# A nanobody interface with BamD

The target is outer membrane protein assembly factor BamD from Nitrospirota, possibly a single domain of it: MFSLCLFLLLFGCGNPEAKSKELYGTAQFEEQQRNFKHARQLYEQIVKEYPNTETAKQAETRLRELEGK

The starting binder is a 126-residue nanobody: QVQLVESGGGLVQPGGSLRLSCAASGSNFRAYEHGWYRQAPGKQRELVAHIFSSGKALYADSVKGRFTISRDNAKNTVYLQMNSLKPEDTAVYYCNEVDVDYIGPGSGGLEGYGSWGQGTQVTVSS

Modelled complex:
Amino acid sequence: MFSLCLFLLLFGCGNPEAKSKELYGTAQFEEQQRNFKHARQLYEQIVKEYPNTETAKQAETRLRELEGK
Amino acid sequence: QVQLVESGGGLVQPGGSLRLSCAASGSNFRAYEHGWYRQAPGKQRELVAHIFSSGKALYADSVKGRFTISRDNAKNTVYLQMNSLKPEDTAVYYCNEVDVDYIGPGSGGLEGYGSWGQGTQVTVSS
Repeated sequence: MFSLCLFLLLFGCGNPEAKSKELYGTAQFEEQQRNFKHARQLYEQIVKEYPNTETAKQAETRLRELEGK
Repeated sequence: QVQLVESGGGLVQPGGSLRLSCAASGSNFRAYEHGWYRQAPGKQRELVAHIFSSGKALYADSVKGRFTISRDNAKNTVYLQMNSLKPEDTAVYYCNEVDVDYIGPGSGGLEGYGSWGQGTQVTVSS
């Protein structure tokens, strides 16, 4: 049973950093298409759903920059 | 740094198809993200398609349903299958390779990040 628990920790513990990075890249794609409302929604989703990731810190910064000021 | 070489461009009639290839020389291809951009004379370069390391792909609205981006990790090659080509698809097509860790906060997918190839000309004309 020890090996099964270790296996689940390696494969089944989720990958919030990878998921959040893909969402961030999608938001960047939307910005490049000038779909800024969609991009902001994706950055907000990252912050809400993956708050403990380095990507969430980046998304918060980008949201502030999009406010422009 | 990595070198990217695009190929497969050419002259094709409207409604025709082409497949572009982008061979990457270097390391870590599988971990990077790739994209195709195009630039028509007198216009700004525009993003056409992007593929994540996961294999998920995104497309500009102007090409959605007609173009398909894909990768072959064993060959370090990115492809763009272009179907139902229109005269407005005429441009030089560039492939791009990006390490997402180089994209800082606020980049917004700006041009100038990552490595770029020399481009391949696609001309769609009667």

## The site

Residues are numbered sequentially along each chain, without an antibody numbering scheme. All structures and binding outcomes described here come from computation, not measurement.

The site is largely helical, with the target's aromatic Tyr24 and Phe29 set among polar residues such as Lys21, Glu22, Thr26 and Gln28. The binder starts with framework Leu47 and CDR2 residues His50 and Leu58 against target Phe29, while Phe52, Ser54 and Lys56 gather around target Glu22. In CDR3, Asp101 forms a salt bridge with target Lys21, Pro105 rests on target Gln58, and Ser107 hydrogen-bonds to target Gln28.

Every mutation is in the binder. Each mutant is built from, and compared with, the best design so far, called the template.

## The CDR loops and the helical face

Should the binder carry Glu33 to Ile and Leu110 to Gln, its predicted affinity falls. Neither Glu33 in CDR1 nor Leu110 in CDR3 has a steady contact in the template, yet the mutant has no reliably modelled position on the target. Lost contacts therefore do not explain the decline, and the starting design remains the template.

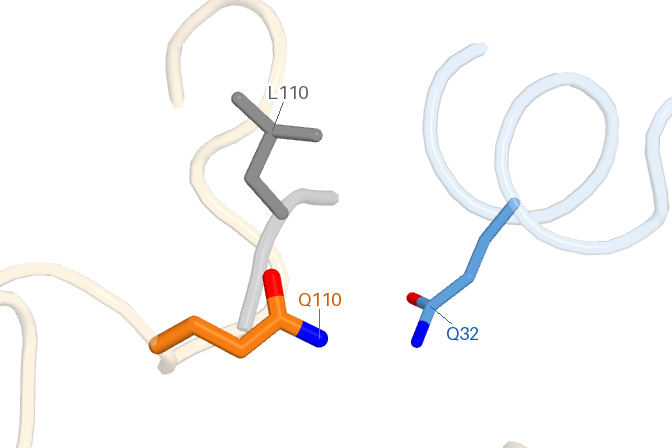
Leu110 to Gln on the template's pose near target Gln32, with the old side chain gray, the new one orange and target residues blue. In every panel, a dashed line is a polar contact in that particular model; the description keeps to bonds found in a majority of the models.

Lys56 to Arg, Ile103 to Asn and Gly106 to Val are together expected to leave binding about as it is. The pose shifts, and Arg56 adds a salt bridge with target Glu22 and a hydrogen bond to target Thr26. In CDR3, Asn103 and Val106 turn glancing contacts into packing, the former on target Gln58 and the latter on target Gln28, Glu31 and Gln32. These additions bring no net gain, and the mutant is set aside.

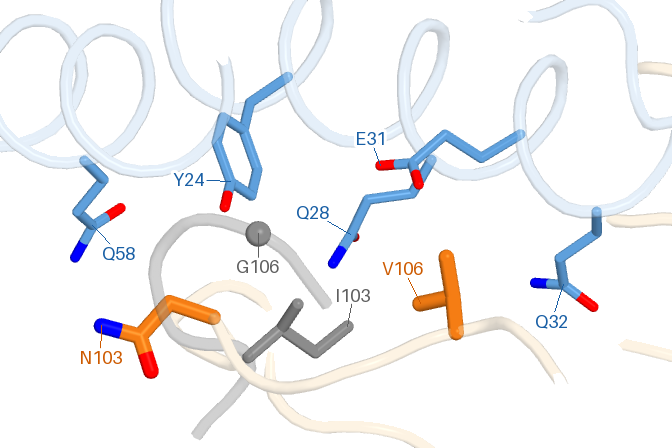
Gly106 to Val and Ile103 to Asn in the new pose, with target Tyr24, Gln28, Glu31, Gln32 and Gln58.

With Phe52 changed to Leu and Pro105 to Ser, the modelled hold is neither tighter nor looser. The binder does, however, adopt a different pose. The Phe52 ring lay across target Glu22, Gly25 and Thr26, and Pro105 against target Gln58, whereas their replacements only graze target Asn35 and Lys48, respectively. The original rings may help to specify where the binder sits, and both stay.

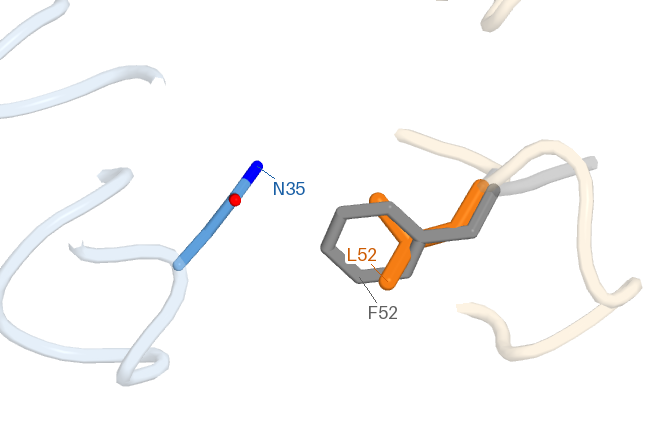
Phe52 to Leu in the new pose, with target Asn35.

According to the prediction, Ser53 to Thr with Tyr59 to Gln makes the binder better at holding the target. Both lie in CDR2, where position 53 still has no steady contact and position 59 still only brushes target Phe29. The new contacts belong to framework Asp61, which hydrogen-bonds to target Asn35 and, through backbone, to target Gln33. The mutations may let this neighboring segment settle closer. This mutant becomes the template.

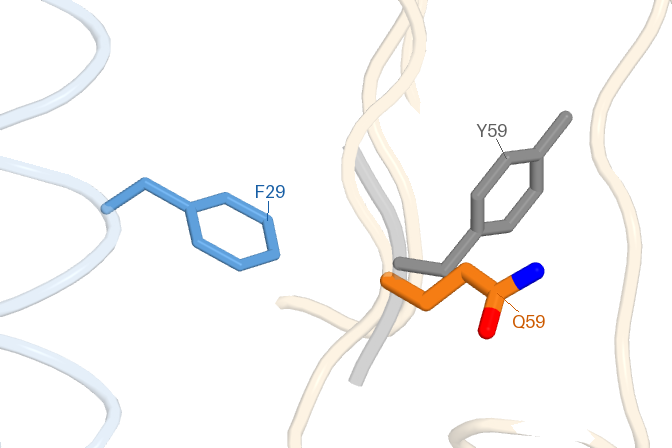
Tyr59 to Gln beside target Phe29.

## CDR2 and the middle of CDR3

The combination of Phe52 to Tyr, Gly104 to Val and Leu110 to Asn is computed to worsen binding greatly. No dependable pose emerges, and the template stands. Phe52 sits against target Glu22 and Gly25, where an added hydroxyl might lack room. Gly104 only skims target Gln58, and Leu110 target Gln28 and Gln32, but a branched residue in place of glycine could also restrict the loop.

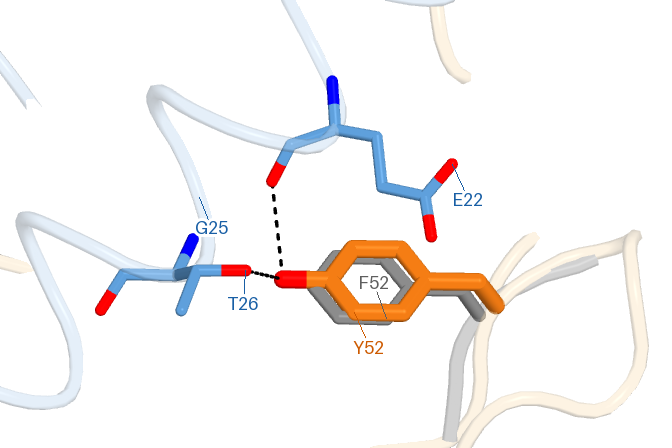
Phe52 to Tyr with target Glu22, Gly25 and Thr26.

In the mutant with Leu58 to Ile, Gly104 to Ser and Glu111 to Ser, predicted binding is sharply diminished. It cannot be placed with confidence and is dropped. Leu58 packs on target Thr26 and Phe29, and isoleucine, though equally hydrophobic, branches nearer the backbone and may fit differently. Gly104 and Glu111 only skirt target Gln58 and Gln32, but their replacement may contribute too.

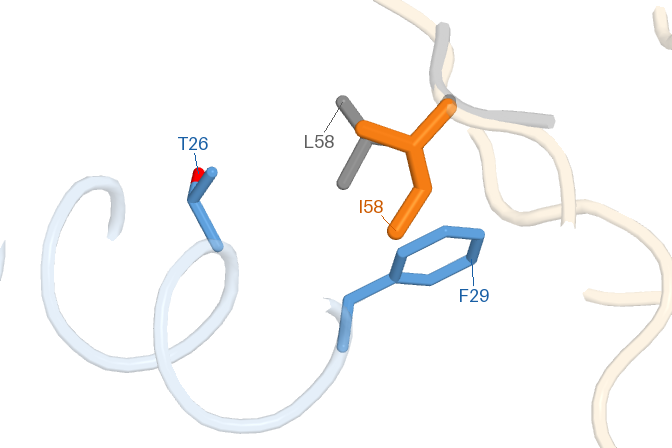
Leu58 to Ile on the template's pose, with target Thr26 and Phe29.

If the binder takes Leu58 to Gly, Pro105 to Leu and Leu110 to Phe, its computed affinity falls steeply. Again the pose is uncertain and the template is kept. Glycine removes the side chain covering target Thr26 and Phe29, plausibly leaving a gap. Leucine gives up the proline ring at target Gln58, while phenylalanine adds bulk near target Gln28 and Gln32. Their effects cannot be separated.

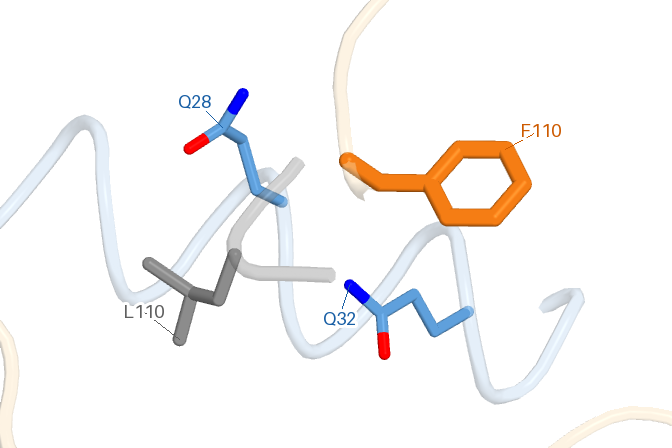
Leu110 to Phe on the template's pose, with target Gln28 and Gln32.

Ser54 to Val with Gly104 to Tyr is expected to weaken binding severely. Valine lacks the hydroxyl that Ser54 offers to target Glu22, and tyrosine puts a large ring where glycine scarcely reached target Gln58. Either could underlie the absence of a well-defined pose. Neither mutation is retained.

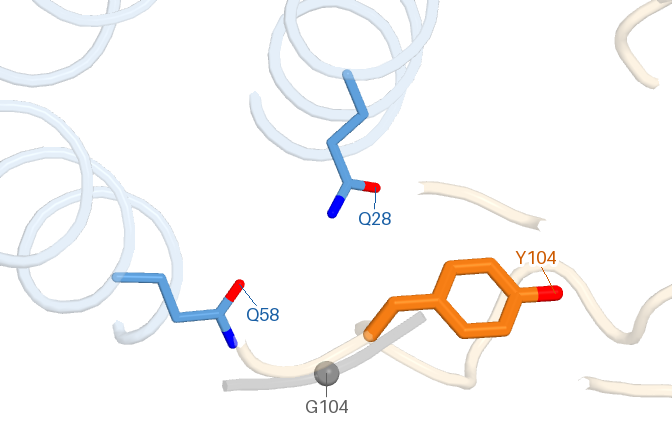
Gly104 to Tyr on the template's pose, with target Gln28 and Gln58.

## CDR3 near Gln28 and CDR2 near Glu22

On changing Ser107 to Tyr, Leu110 to Gln and Glu111 to Leu, the modelled hold becomes tighter. Position 107 has no steady contact in either template or mutant. Gln110 now packs on target Gln28, which Leu110 only brushed. Glu111 hardly reached target Gln32, but Leu111 lies against target Gly25, Gln28 and Phe29, with a backbone hydrogen bond to Gln28. A nonpolar side chain probably suits this patch better than a carboxylate, although it is not tested alone. All three mutations enter the template.

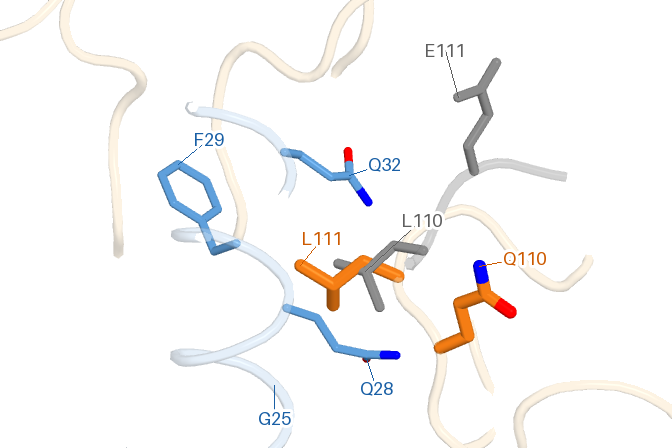
Glu111 to Leu and Leu110 to Gln in the new pose, with target Gly25, Gln28, Phe29 and Gln32.

By the prediction, Arg30 to Ser, Glu33 to Ile and Tyr107 to Pro make the binder worse at holding the target. None of these positions has a steady contact before or after. The pose nevertheless shifts, and target Gln28 loses both the packing of Gln110 and the backbone hydrogen bond with Leu111. This suggests an indirect disturbance of CDR3. The template is unchanged.

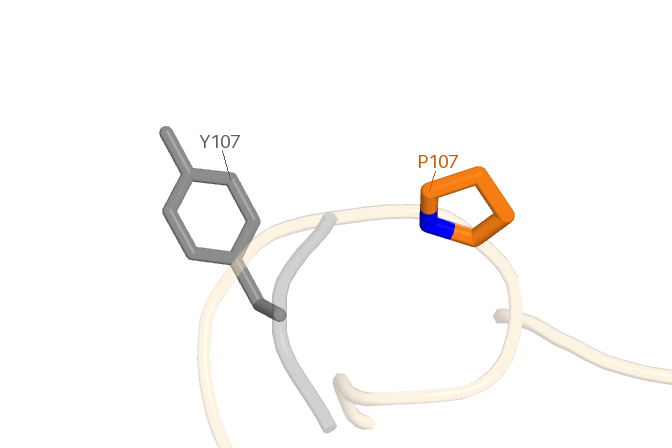
Tyr107 to Pro in the new pose, with no target residue near enough to draw.

For Glu33 to Ile paired with Lys56 to Ile, the computed consequence is much worse binding. Lys56 lies against target Glu22, and isoleucine removes its reach and complementary charge, while Glu33 has no steady contact to lose. With no trustworthy pose, the decline cannot be assigned to either mutation, and both are left out.

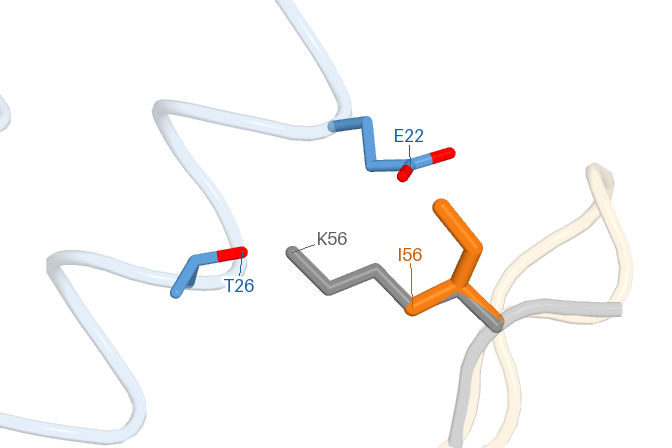
Lys56 to Ile on the template's pose, with target Glu22 and Thr26.

The mutant with Arg30 to Ser and Gly108 to Arg shows predicted binding roughly preserved. Position 30 still makes no steady contact. Gly108 grazed target Tyr24 and Gln58, and Arg108 merely grazes target Gln28. Gln110 packing and the Leu111 backbone hydrogen bond at that target residue are lost, so these contacts alone do not decide the outcome. The mutant is not adopted.

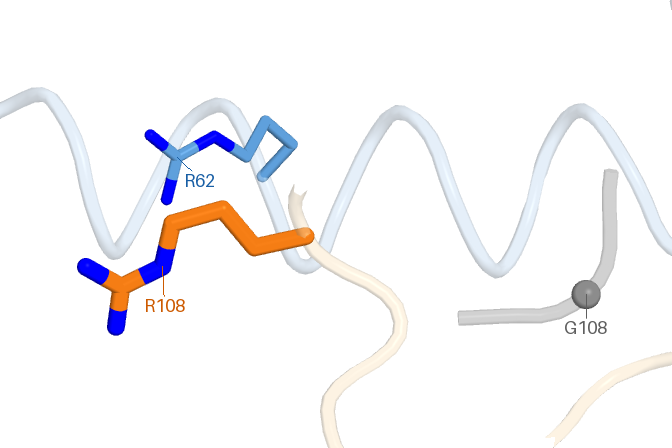
Gly108 to Arg in the new pose, with target Arg62.

Should the binder carry Tyr32 to Lys, Lys56 to Ile and Tyr107 to Pro, its affinity is predicted to fall. Positions 32 and 107 form no steady contacts either way. The shorter Ile56 only just reaches target Glu22, on which lysine packed. Binder Ile103 gains packing on target Gln58, but the mutant is still passed over.

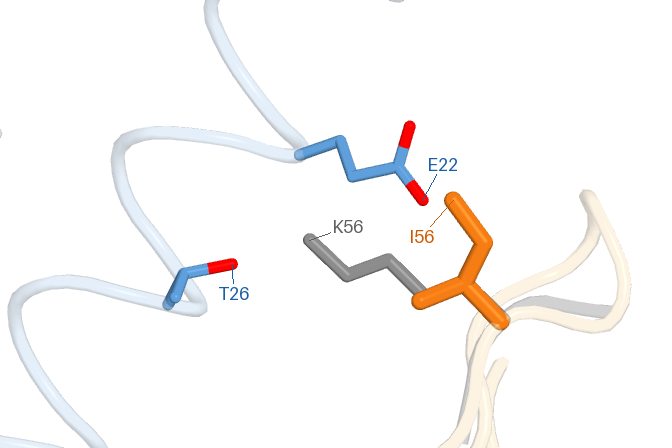
Lys56 to Ile with target Glu22 and Thr26.

## The Lys21 and Tyr24 edge and the loops around it

Gly108 to Arg together with Tyr113 to Ser is expected to improve binding. Where glycine made only slight contact, Arg108 now packs on target Lys21 and Tyr24 and forms a backbone hydrogen bond with target Gln58. Arginine's long chain and flat tip can lie well along an aromatic ring. Position 113 has no steady contact, but since Arg108 brought no gain alongside Ser30, Ser113 may help the loop present it. The pair joins the template.

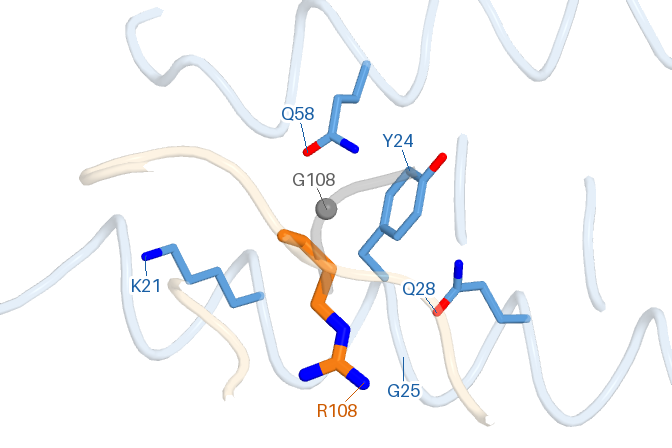
Gly108 to Arg in the new pose, with target Lys21, Tyr24, Gly25, Gln28 and Gln58.

When Arg30 to Ser, Glu33 to Ile and Tyr107 to Pro are applied to this template, the modelled hold is tighter. None of the new residues contacts the target steadily, and the packing that Tyr107 had acquired on target Gln58 disappears. Elsewhere, Lys56 gains a hydrogen bond to target Thr26, while Ile103 packs on target Tyr24 and makes a backbone hydrogen bond with target Lys21. Lys21 loses the Asp101 salt bridge and Arg108 packing, and Leu47 leaves target Gln32. The same mutations were unfavorable before Arg108 and Ser113 were present, so their effect appears to depend on the surrounding loop. They are now carried forward.

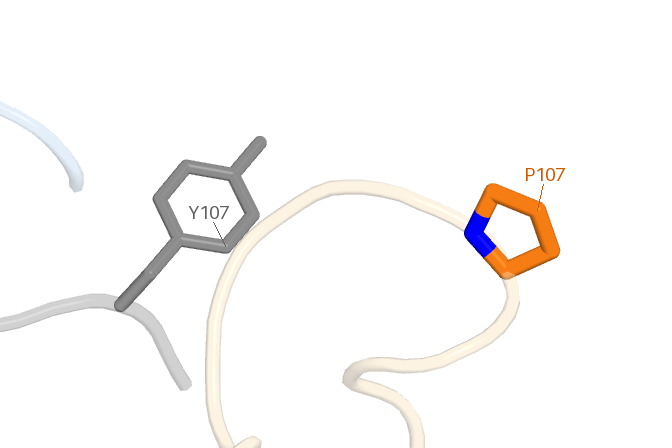
Tyr107 to Pro in the new pose, with no target residue within drawing range.

According to the prediction, Ala31 to Ser, Tyr32 to Lys and Lys56 to Ile leave the binder no better or worse at holding the target. The CDR1 positions still lack steady contacts, and Ile56 gives up lysine's contacts with target Glu22 and Thr26. CDR2 may compensate, since Phe52 now packs on target Thr26 and Thr53 hydrogen-bonds to target Glu22. The template stays.

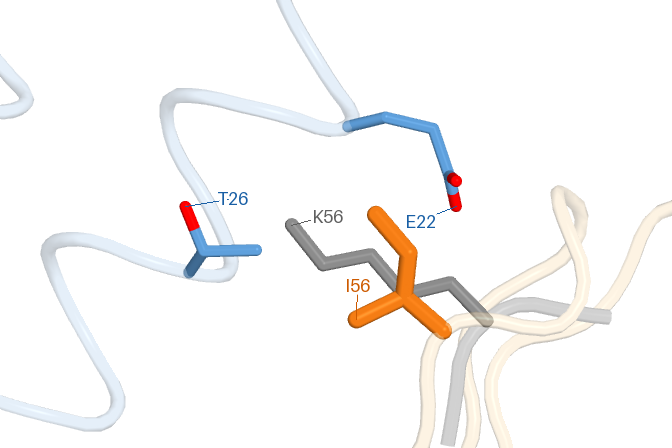
Lys56 to Ile beside target Glu22 and Thr26.

The computed result of Val100 to Tyr, Asp101 to Ser and Gly104 to Glu is far weaker binding. Positions 100 and 101 lose their faint contact with target Lys21. Gly104 had a backbone hydrogen bond with target Gln28, whereas Glu104 only skims target Gln58. The hydrogen bonds from Ile103 to target Lys21 and Lys56 to target Thr26 also vanish. The loop may need glycine's conformational freedom, and the mutant is discarded.

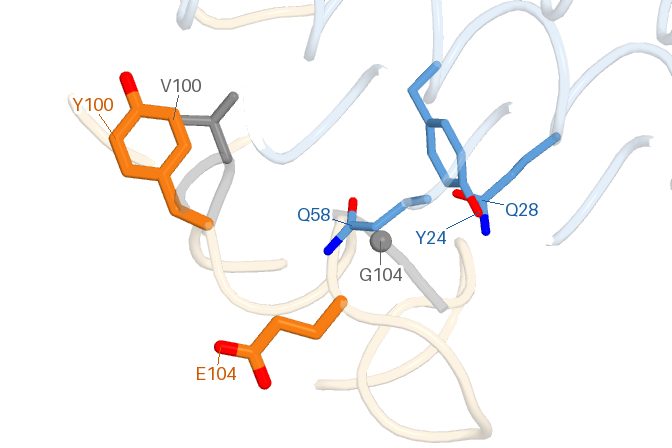
Val100 to Tyr and Gly104 to Glu, with target Tyr24, Gln28 and Gln58.

In the mutant with Ser54 to Asp, Leu58 to Ile and Ile103 to Thr, predicted binding is greatly diminished. No reliable pose is found, so explanations are tentative. Aspartate replaces a hydrogen-bond donor with a negative charge beside target Glu22, isoleucine reshapes the contact with target Thr26 and Phe29, and threonine offers target Tyr24 less nonpolar surface. The template is retained.

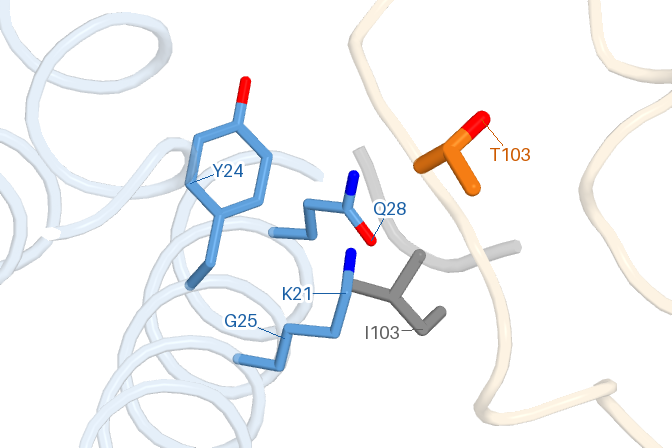
Ile103 to Thr on the template's pose, with target Lys21, Tyr24, Gly25 and Gln28.

## What the target asks of a binder

The best design carries Ser30, Ile33, Thr53, Gln59, Pro107, Arg108, Gln110, Leu111 and Ser113. It is predicted to bind far better than the starting nanobody, with a confidently modelled interface: QVQLVESGGGLVQPGGSLRLSCAASGSNFSAYIHGWYRQAPGKQRELVAHIFTSGKALQADSVKGRFTISRDNAKNTVYLQMNSLKPEDTAVYYCNEVDVDYIGPGPRGQLGSGSWGQGTQVTVSS

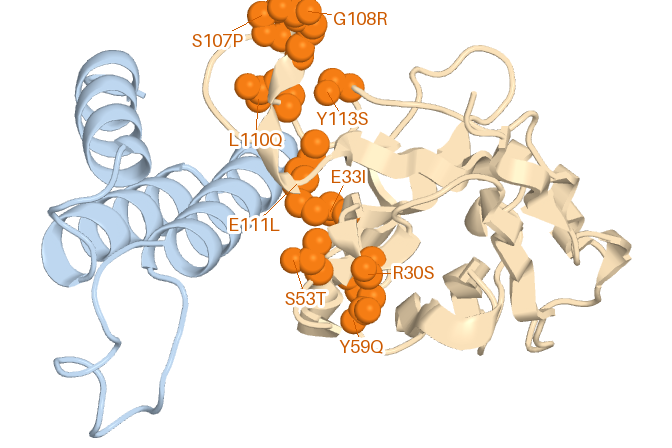
The final complex, with the target pale blue, the binder pale orange and side chains that differ from the start as orange spheres.

The predictions favor nonpolar or aromatic cover for target Phe29, supplied by binder Leu47, His50, Leu58 and Leu111, with Phe52 over target Gly25 and Ile103 against target Tyr24. Near target Glu22 and Thr26 they favor hydrogen-bond donors such as Ser54 and Lys56, although arginine at position 56, and in one setting isoleucine, appear tolerable. Binder Asp61 secures the edge at target Gln33 and Asn35.

They also favor a CDR3 shaped for backbone hydrogen bonding, with Ile103 meeting target Lys21 and with Gly104, Gly109 and Leu111 meeting target Gln28. Leu111 also bonds to target Gln32, and Pro105 rests on target Gln58. Residues without steady contacts seem to influence this shape and are best judged in context.

The changes to avoid, on these predictions, are a side chain at binder position 104, isoleucine or glycine at 58, and valine or aspartate at 54. Every mutant containing one of these is computed to bind far worse, though each also carries other mutations.